The target was an EthD domain-containing protein from Hypocreales.

Target sequence: MAQVLIVYPSGPSFDLDYYLKKHMPLVSETWTSHGLLSWDVLTFQADAPYQVQATLYWESLEAFEKAAGQEGTAKIFADIPNYTTAQAVILKGKVVGKKSD

Starting nanobody (VHH), numbered sequentially along the chain: EVQLVESGGGLVKPGGSLRLSCAASGFTFSKYNMAWFRQAPGKEREFVSAIIFQVATVYADSVKGRFTISRDNAKNSLYLQMNSLRAEDTAVYYCAAIKSLERLRPTVEEVDYWGQGTLVTVSS

Predicted complex (target, then binder):
Amino acid sequence: MAQVLIVYPSGPSFDLDYYLKKHMPLVSETWTSHGLLSWDVLTFQADAPYQVQATLYWESLEAFEKAAGQEGTAKIFADIPNYTTAQAVILKGKVVGKKSD
Amino acid sequence: EVQLVESGGGLVKPGGSLRLSCAASGFTFSKYNMAWFRQAPGKEREFVSAIIFQVATVYADSVKGRFTISRDNAKNSLYLQMNSLRAEDTAVYYCAAIKSLERLRPTVEEVDYWGQGTLVTVSS
């Protein structure tokens, strides 16, 4: 199981309502059949260096890389200007520890 | 040996068009993110455009709507169609290959291989 974090720097405007109601449903529609399991979106304290994070839960990093290369992925990146000009940071990780009780 | 060879630069009047090409060899082209950067005299090298994750196009705000990036994996080639050129587009344009991307908009620090550049001059 893997996580891909899309983290948006503070500063530029960010239309969170559009992101949650339009962009993230587009992400689900595009990638659920390709190994995306779930996602969540969080915001940070006002003085943090980042303002928004999406965490994408994937079956594996390999599944993410394969899905990201599909033709449908172009729509996801083309949609970004509709909610922000912030330049996202992409962090790709494997879960190496977990507490589930 | 990895090589990125740009071509298609030249002198053009404002409002004109140029098409840049970058021929790649020595690596598995289809596995790399590809980008164009440019450097005007006395300025830092700056991002112009990229194709990331094989299919997603990204543009600097200053070139959106005027420039179009494309790639042809069968020919190991990257292209930049530049329309409505302006004096401020005058720069050396560099082809760049990036194996592992950490940002949606590639940075100079993420580039694994650079071309030697092709000069674009926009002047009357």
């Amino acid at each position: 199981m893997a996580q891909v974090l899309i983290v948006y720097p503070s500063g530029p405007s960010f239309d969170l309502d559009y992101y949650l109601k339009k962009h993230m449903p587009l992400v689900s529609e595009t990638w659920t059949s390709h190994g995306l399991l779930s996602w969540d979106v969080l915001t940070f304290q006002a003085d943090a260096p980042y303002q928004v994070q999406a965490t994408l839960y994937w079956e594996s990093l390999e599944a993410f890389e394969k899905a990201a290369g599909q033709e449908g992925t172009a729509k996801i990146f083309a949609d970004i200007p509709n909610y922000t000009t912030a330049q996202a940071v992409i962090l790709k990780g494997k879960v190496v520890g977990k507490k589930s009780d | 040996e990895v090589q990125l060879v740009e071509s298609g630069g030249g002198l053009v009047k404002p409002g004109g068009s140029l098409r840049l090409s970058c021929a790649a060899s020595g690596f598995t082209f289809s596995k790399y993110n590809m980008a164009w950067f440019r450097q005007a005299p006395g300025k830092e090298r700056e991002f112009v455009s990229a194709i990331i994750f094989q299919v997603a196009t990204v543009y600097a705000d200053s070139v959106k709507g005027r420039f179009t990036i494309s790639r042809d994996n069968a020919k190991n080639s990257l292209y930049l169609q530049m329309n409505s050129l302006r004096a401020e587009d005058t720069a050396v344009y560099y082809c760049a290959a990036i194996k592992s991307l950490e940002r949606l908009r590639p940075t100079v620090e993420e580039v694994d291989y650079w071309g030697q550049g092709t000069l674009v001059t926009v002047s009357s």

All structures and outcomes here were computed rather than measured, so experiments could tell a different story.

## Mutant 1: K31R, R103Y

Binder K31 in CDR1 had no steady target contact, and R103 in CDR3 only grazed target A88 and V89. The pair was predicted to be damaging relative to the start. No reliable binding pose emerged, so there were no contacts to explain why.

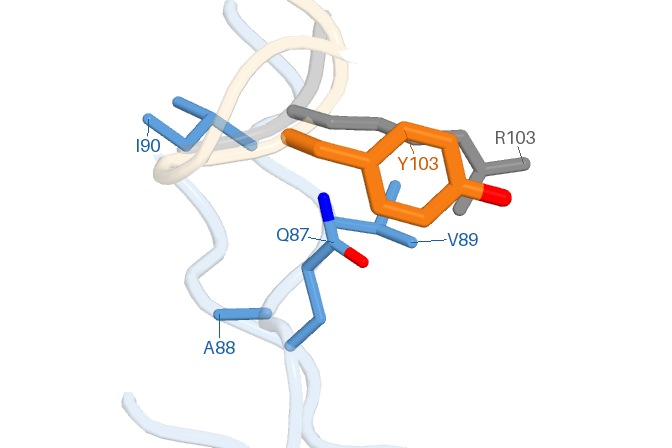
R103Y beside target Q87 to I90, with the old side chain gray, the new one orange and target residues blue. Throughout, dashed lines are the polar contacts of just the one model drawn; only those that persist from model to model count as bonds in the text.

## Mutant 2: F53Y, E102D, R105K

F53 in CDR2 nestled among target F64, A68, F77 and I90. In CDR3, E102 shared a backbone-to-backbone hydrogen bond with target I90, and R105 brushed target Q87. The mutations were expected to hurt, and the pose was uncertain. A tyrosine hydroxyl may be costly to bury in that nonpolar patch, though F53Y was not tested alone.

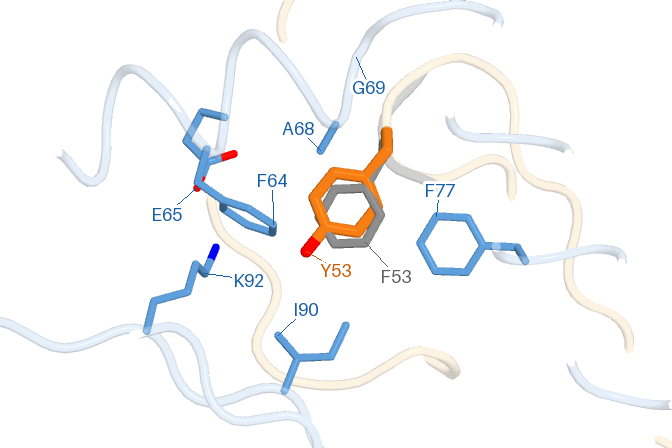
F53Y with target residues including F64, A68, F77 and I90.

## Mutant 3: Q54I, V58I, E102K

In CDR2, Q54 skimmed target G69 and V58 had no steady contact, while E102 made the backbone bond to target I90. This combination was computed to be unfavorable, leaving the start in place. Without a dependable pose, the cause stayed open.

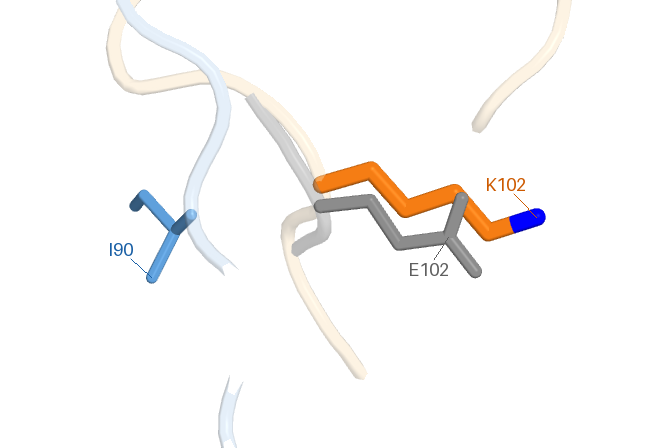
E102K next to target I90.

## Mutant 4: N33D, E102K, R103Y

N33 in CDR1 had no steady contact, E102 bonded to the backbone of target I90, and R103 grazed target A88 and V89. The mutant was predicted to be advantageous and became the best design so far, carrying all three mutations forward.

D33 still made no steady contact, and K102 kept the backbone bond despite the charge reversal. Y103 now packed against target V89, plausibly because an aromatic ring covers a valine better than a flexible, charged arginine does. However, R103Y and E102K had each appeared in a losing mutant, so the credit belonged to the combination.

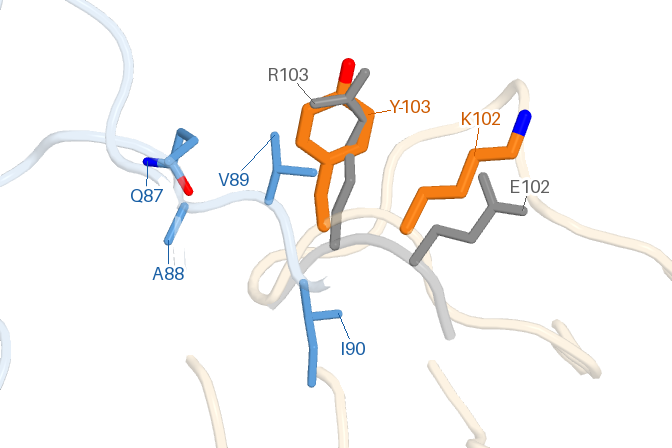
R103Y and E102K along target Q87 to I90.

## Mutant 5: V58I, S100D

Neither V58 in CDR2 nor S100 in CDR3 touched the target consistently. The result was expected to be a stronger binder than mutant 4, and both mutations joined the best design so far.

The new side chains made no steady contacts either, but CDR3 engaged differently. Y103 added packing against target Q87, R105 gained a backbone hydrogen bond to that residue, and L104 traded target I90 for I80. The effect was probably indirect, perhaps through loop shape.

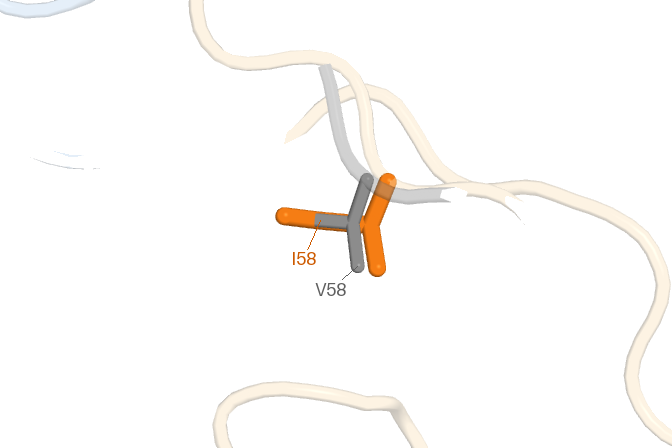
V58I, with no target residue close enough to draw.

## Mutant 6: V55W, A56R

In CDR2, V55 rested on target Q70 and T73, and A56 on target F77. Compared with mutant 5, the pair was predicted to be strongly deleterious. No credible pose was found; two much larger side chains may not have fitted against the target helix.

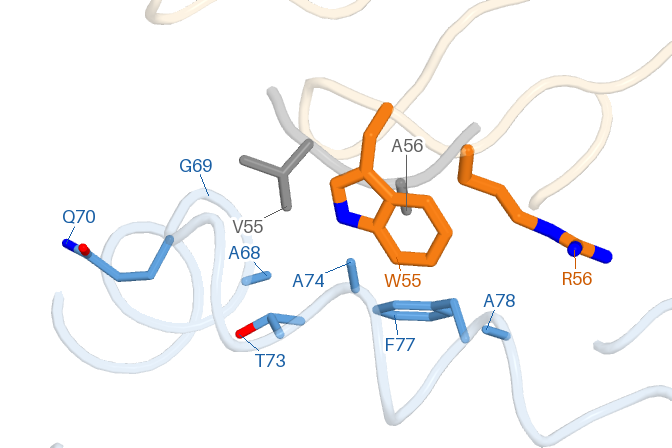
V55W and A56R near target Q70, T73, A74 and F77.

## Mutant 7: A56G, I98T, Y103R

A56 touched target F77, I98 in CDR3 had no steady contact, and Y103 covered target Q87 and V89. The set was computed to be highly unfavorable. The pose was unresolved, though removing both a methyl group and a ring could have weakened packing in two loops.

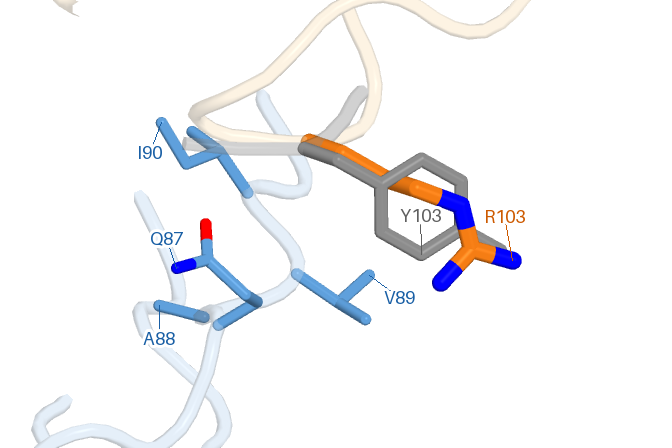
Y103R beside target Q87 to I90.

## Mutant 8: A56G, I58V

A56 lay against target F77, whereas I58, here reverted to valine, had no steady contact. These small changes were expected to hurt badly. G56 hardly reached F77, and binder L104 lost target F77 and I80 while regaining I90. Binder Q54 picked up target G69. The alanine methyl may have mattered for both packing and loop stiffness, but the reversion could also have contributed.

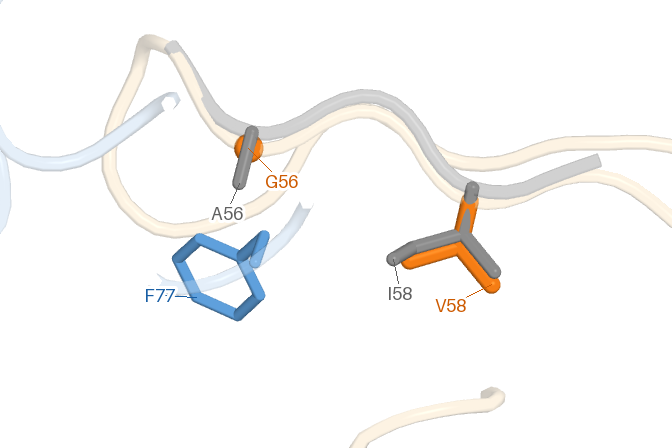
A56G and I58V with target F77.

## Mutant 9: L101F, K102W, Y103L

In CDR3, L101 brushed target I90, K102 bonded to its backbone, and Y103 lay on target Q87 and V89. The mutations were predicted to be severely damaging. No trustworthy pose remained, so crowding of the target strand by two new rings was only a guess.

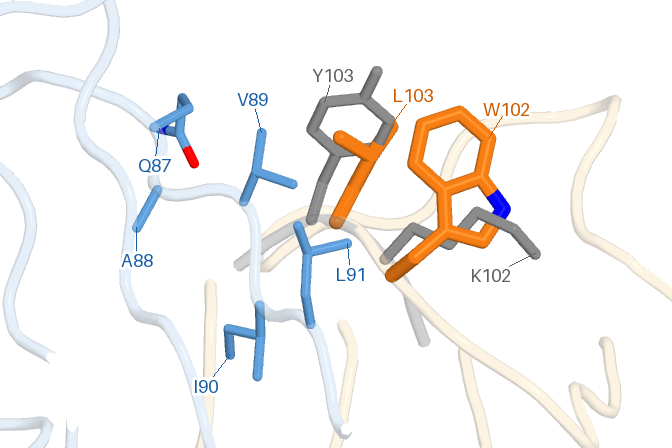
Y103L and K102W along target Q87 to L91.

## Mutant 10: I52P, Y103L

I52 in CDR2 packed against target F77, and Y103 against target Q87 and V89. This mutant was expected to be a much weaker binder and could not be placed reliably. Proline restricts the backbone and may have distorted CDR2, on top of the loss of the tyrosine ring.

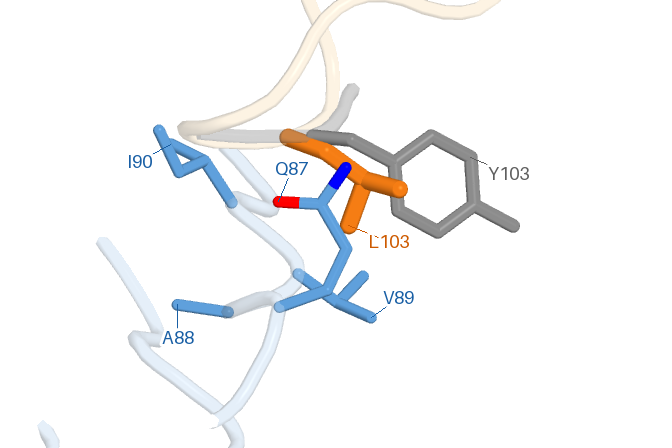
Y103L, laid onto the earlier design's pose, beside target Q87 to I90.

## Mutant 11: Y103H, L104M, R105Y

Y103 covered target Q87 and V89. L104 packed against target F77, I80 and A88 and made backbone hydrogen bonds to Q87 and A88, while R105 also bonded to target Q87. Replacing all three was computed to be unfavorable.

H103 only skimmed target A88 and V89. M104 kept target F77, I80 and the A88 bond, but lost the A88 packing. Y105 leaned on target Q87, and Q54 on target G69. Both hydrogen bonds to Q87 were gone, which may have outweighed the new packing.

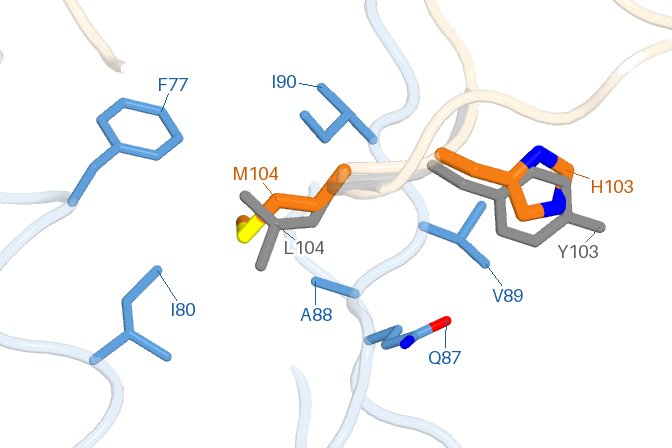
L104M and Y103H with target F77, I80 and Q87 to I90.

## Mutant 12: Y103L, R105N

Y103 sat on target Q87 and V89, and the R105 backbone bonded to Q87. Together the mutations were predicted to be strongly deleterious. L103 held only V89, N105 touched Q87 without the bond, and binder L104 slipped from target I80 to I90. Leucine apparently could not span the surface that tyrosine had, although R105N might have shared the blame.

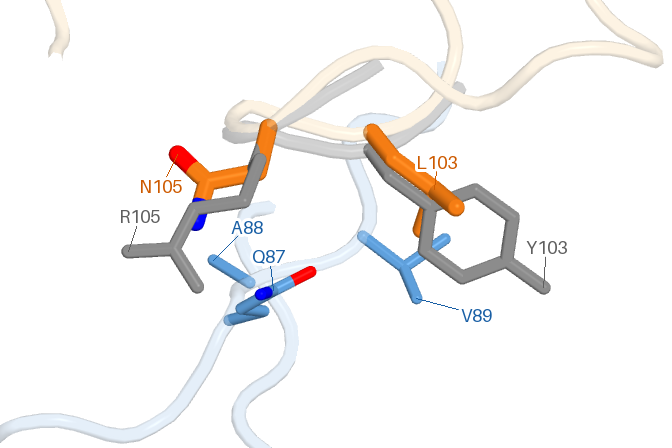
Y103L and R105N beside target Q87, A88 and V89.

## Mutant 13: I52P, K99S, Y103R

I52 contacted target F77, K99 in CDR3 had no steady partner, and Y103 contacted target Q87 and V89. The trio was expected to hurt greatly. With no settled pose, lost packing in both loops was plausible but unconfirmed.

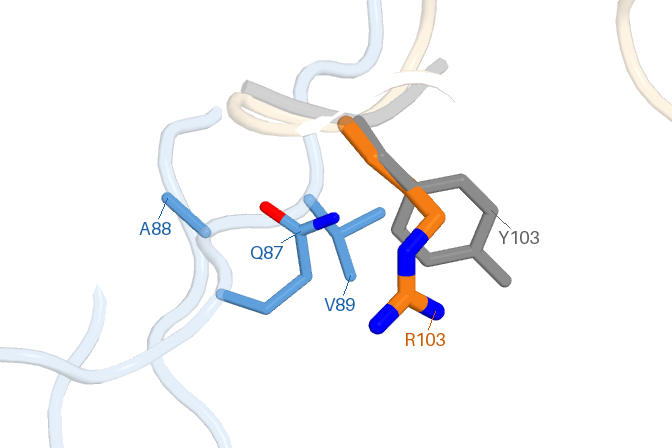
Y103R, laid onto the earlier design's pose, near target Q87 to V89.

## Mutant 14: A56L, K102W

A56 rested on target F77, and K102 paired with the backbone of target I90. Enlarging both was computed to be very unfavorable.

L56 still touched F77, W102 kept the bond and added target L91, and V55 reached target G69. However, binder I52, V55 and L104 lost target F77, T73 and I80, respectively. The extra bulk seemed to gain contacts by displacing existing ones.

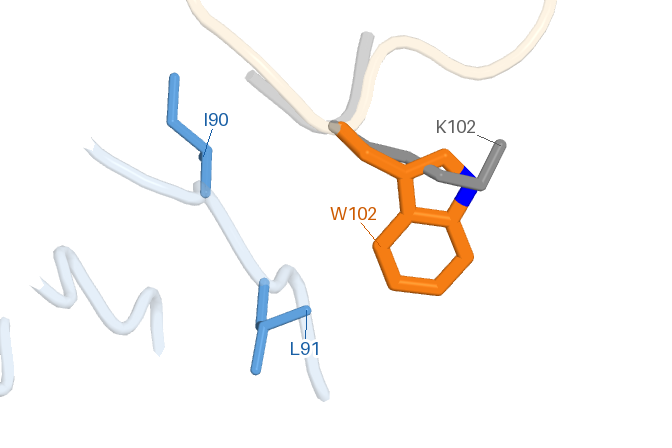
K102W with target I90 and L91.

## Mutant 15: I52P, I58V, Y103R

I52 lay on target F77, I58 had no steady contact, and Y103 spanned target Q87 and V89. A far weaker binder was expected from this combination. No reliable pose was available to separate the three effects.

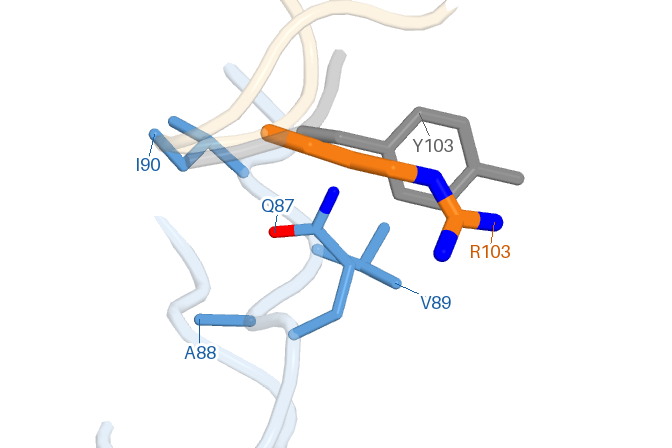
Y103R, laid onto the earlier design's pose, alongside target Q87 to I90.

## Mutant 16: V55N, T107S

V55 packed against target Q70 and T73, and T107 in CDR3 grazed target Q87. The pair was predicted to be highly damaging. N55 instead touched target G69 and hydrogen-bonded to its backbone, S107 made no steady contact, and L104 exchanged target I80 for I90. The new polar bond apparently did not repay the lost packing.

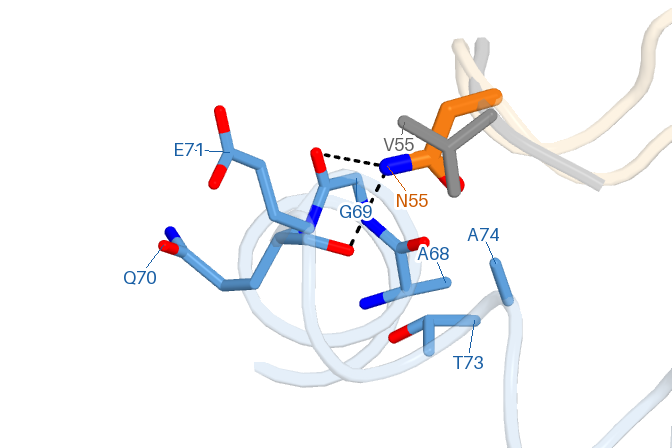
V55N near target G69, Q70 and T73.

## Mutant 17: D100N, K102Y, Y103R

D100 had no steady contact, K102 bonded to the backbone of target I90, and Y103 covered target Q87 and V89. The mutations were predicted to be deleterious. N100 remained without a steady partner and Y102 kept the bond, but R103 only brushed target A88 and V89. R105 lost its bond to target Q87, and L104 moved from target I80 to I90, suggesting that CDR3 had returned toward its starting arrangement.

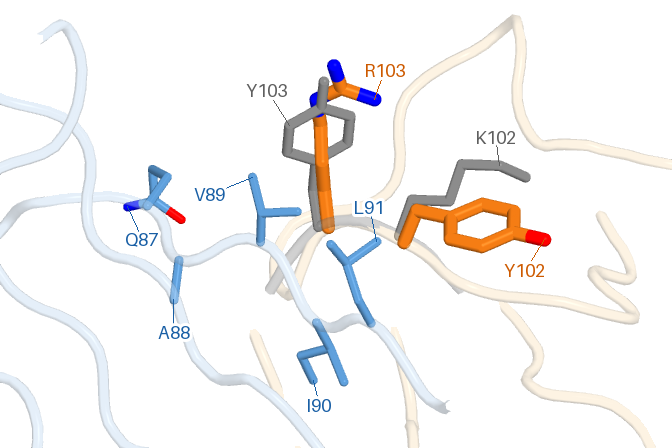
K102Y and Y103R along target Q87 to L91.

## The overall best design and what the target wants

Mutant 5, carrying N33D, V58I, S100D, E102K and R103Y, was the best overall. It was expected to be a much stronger binder than the start, with moderate confidence in its modelled interface.

Final sequence: EVQLVESGGGLVKPGGSLRLSCAASGFTFSKYDMAWFRQAPGKEREFVSAIIFQVATIYADSVKGRFTISRDNAKNSLYLQMNSLRAEDTAVYYCAAIKDLKYLRPTVEEVDYWGQGTLVTVSS

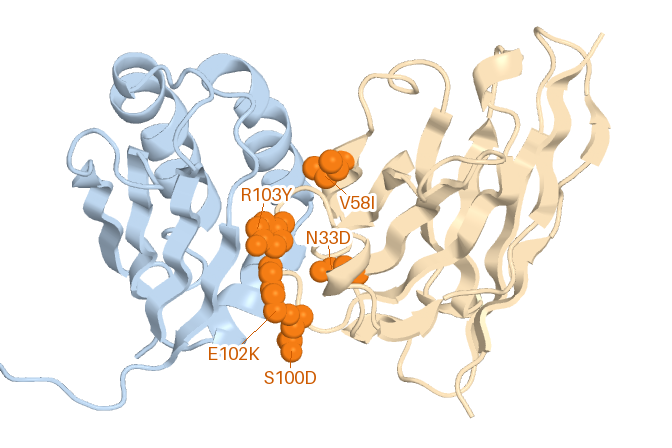
The final complex, with the target pale blue, the binder pale orange and side chains that differ from the start as orange spheres.

The predictions favored a nonpolar CDR2 against the target's helical surface: I52, F53 and a small A56 around target F77, with a compact V55 on target Q70 and T73. Mutants with proline at 52, tyrosine at 53, tryptophan or asparagine at 55, or glycine or a large residue at 56 all fared worse, though always alongside other mutations.

In CDR3, the predictions favored backbone hydrogen bonds from binder 102, 104 and 105 to target I90, A88 and Q87, with tyrosine at 103 across target Q87 and V89 and leucine at 104 reaching target F77 and I80. The bond at 102 survived several side chains, but no mutant with an aromatic residue there came out ahead. The main things to avoid were replacing Y103, pulling L104 away from target I80, and adding bulk at the expense of existing packing.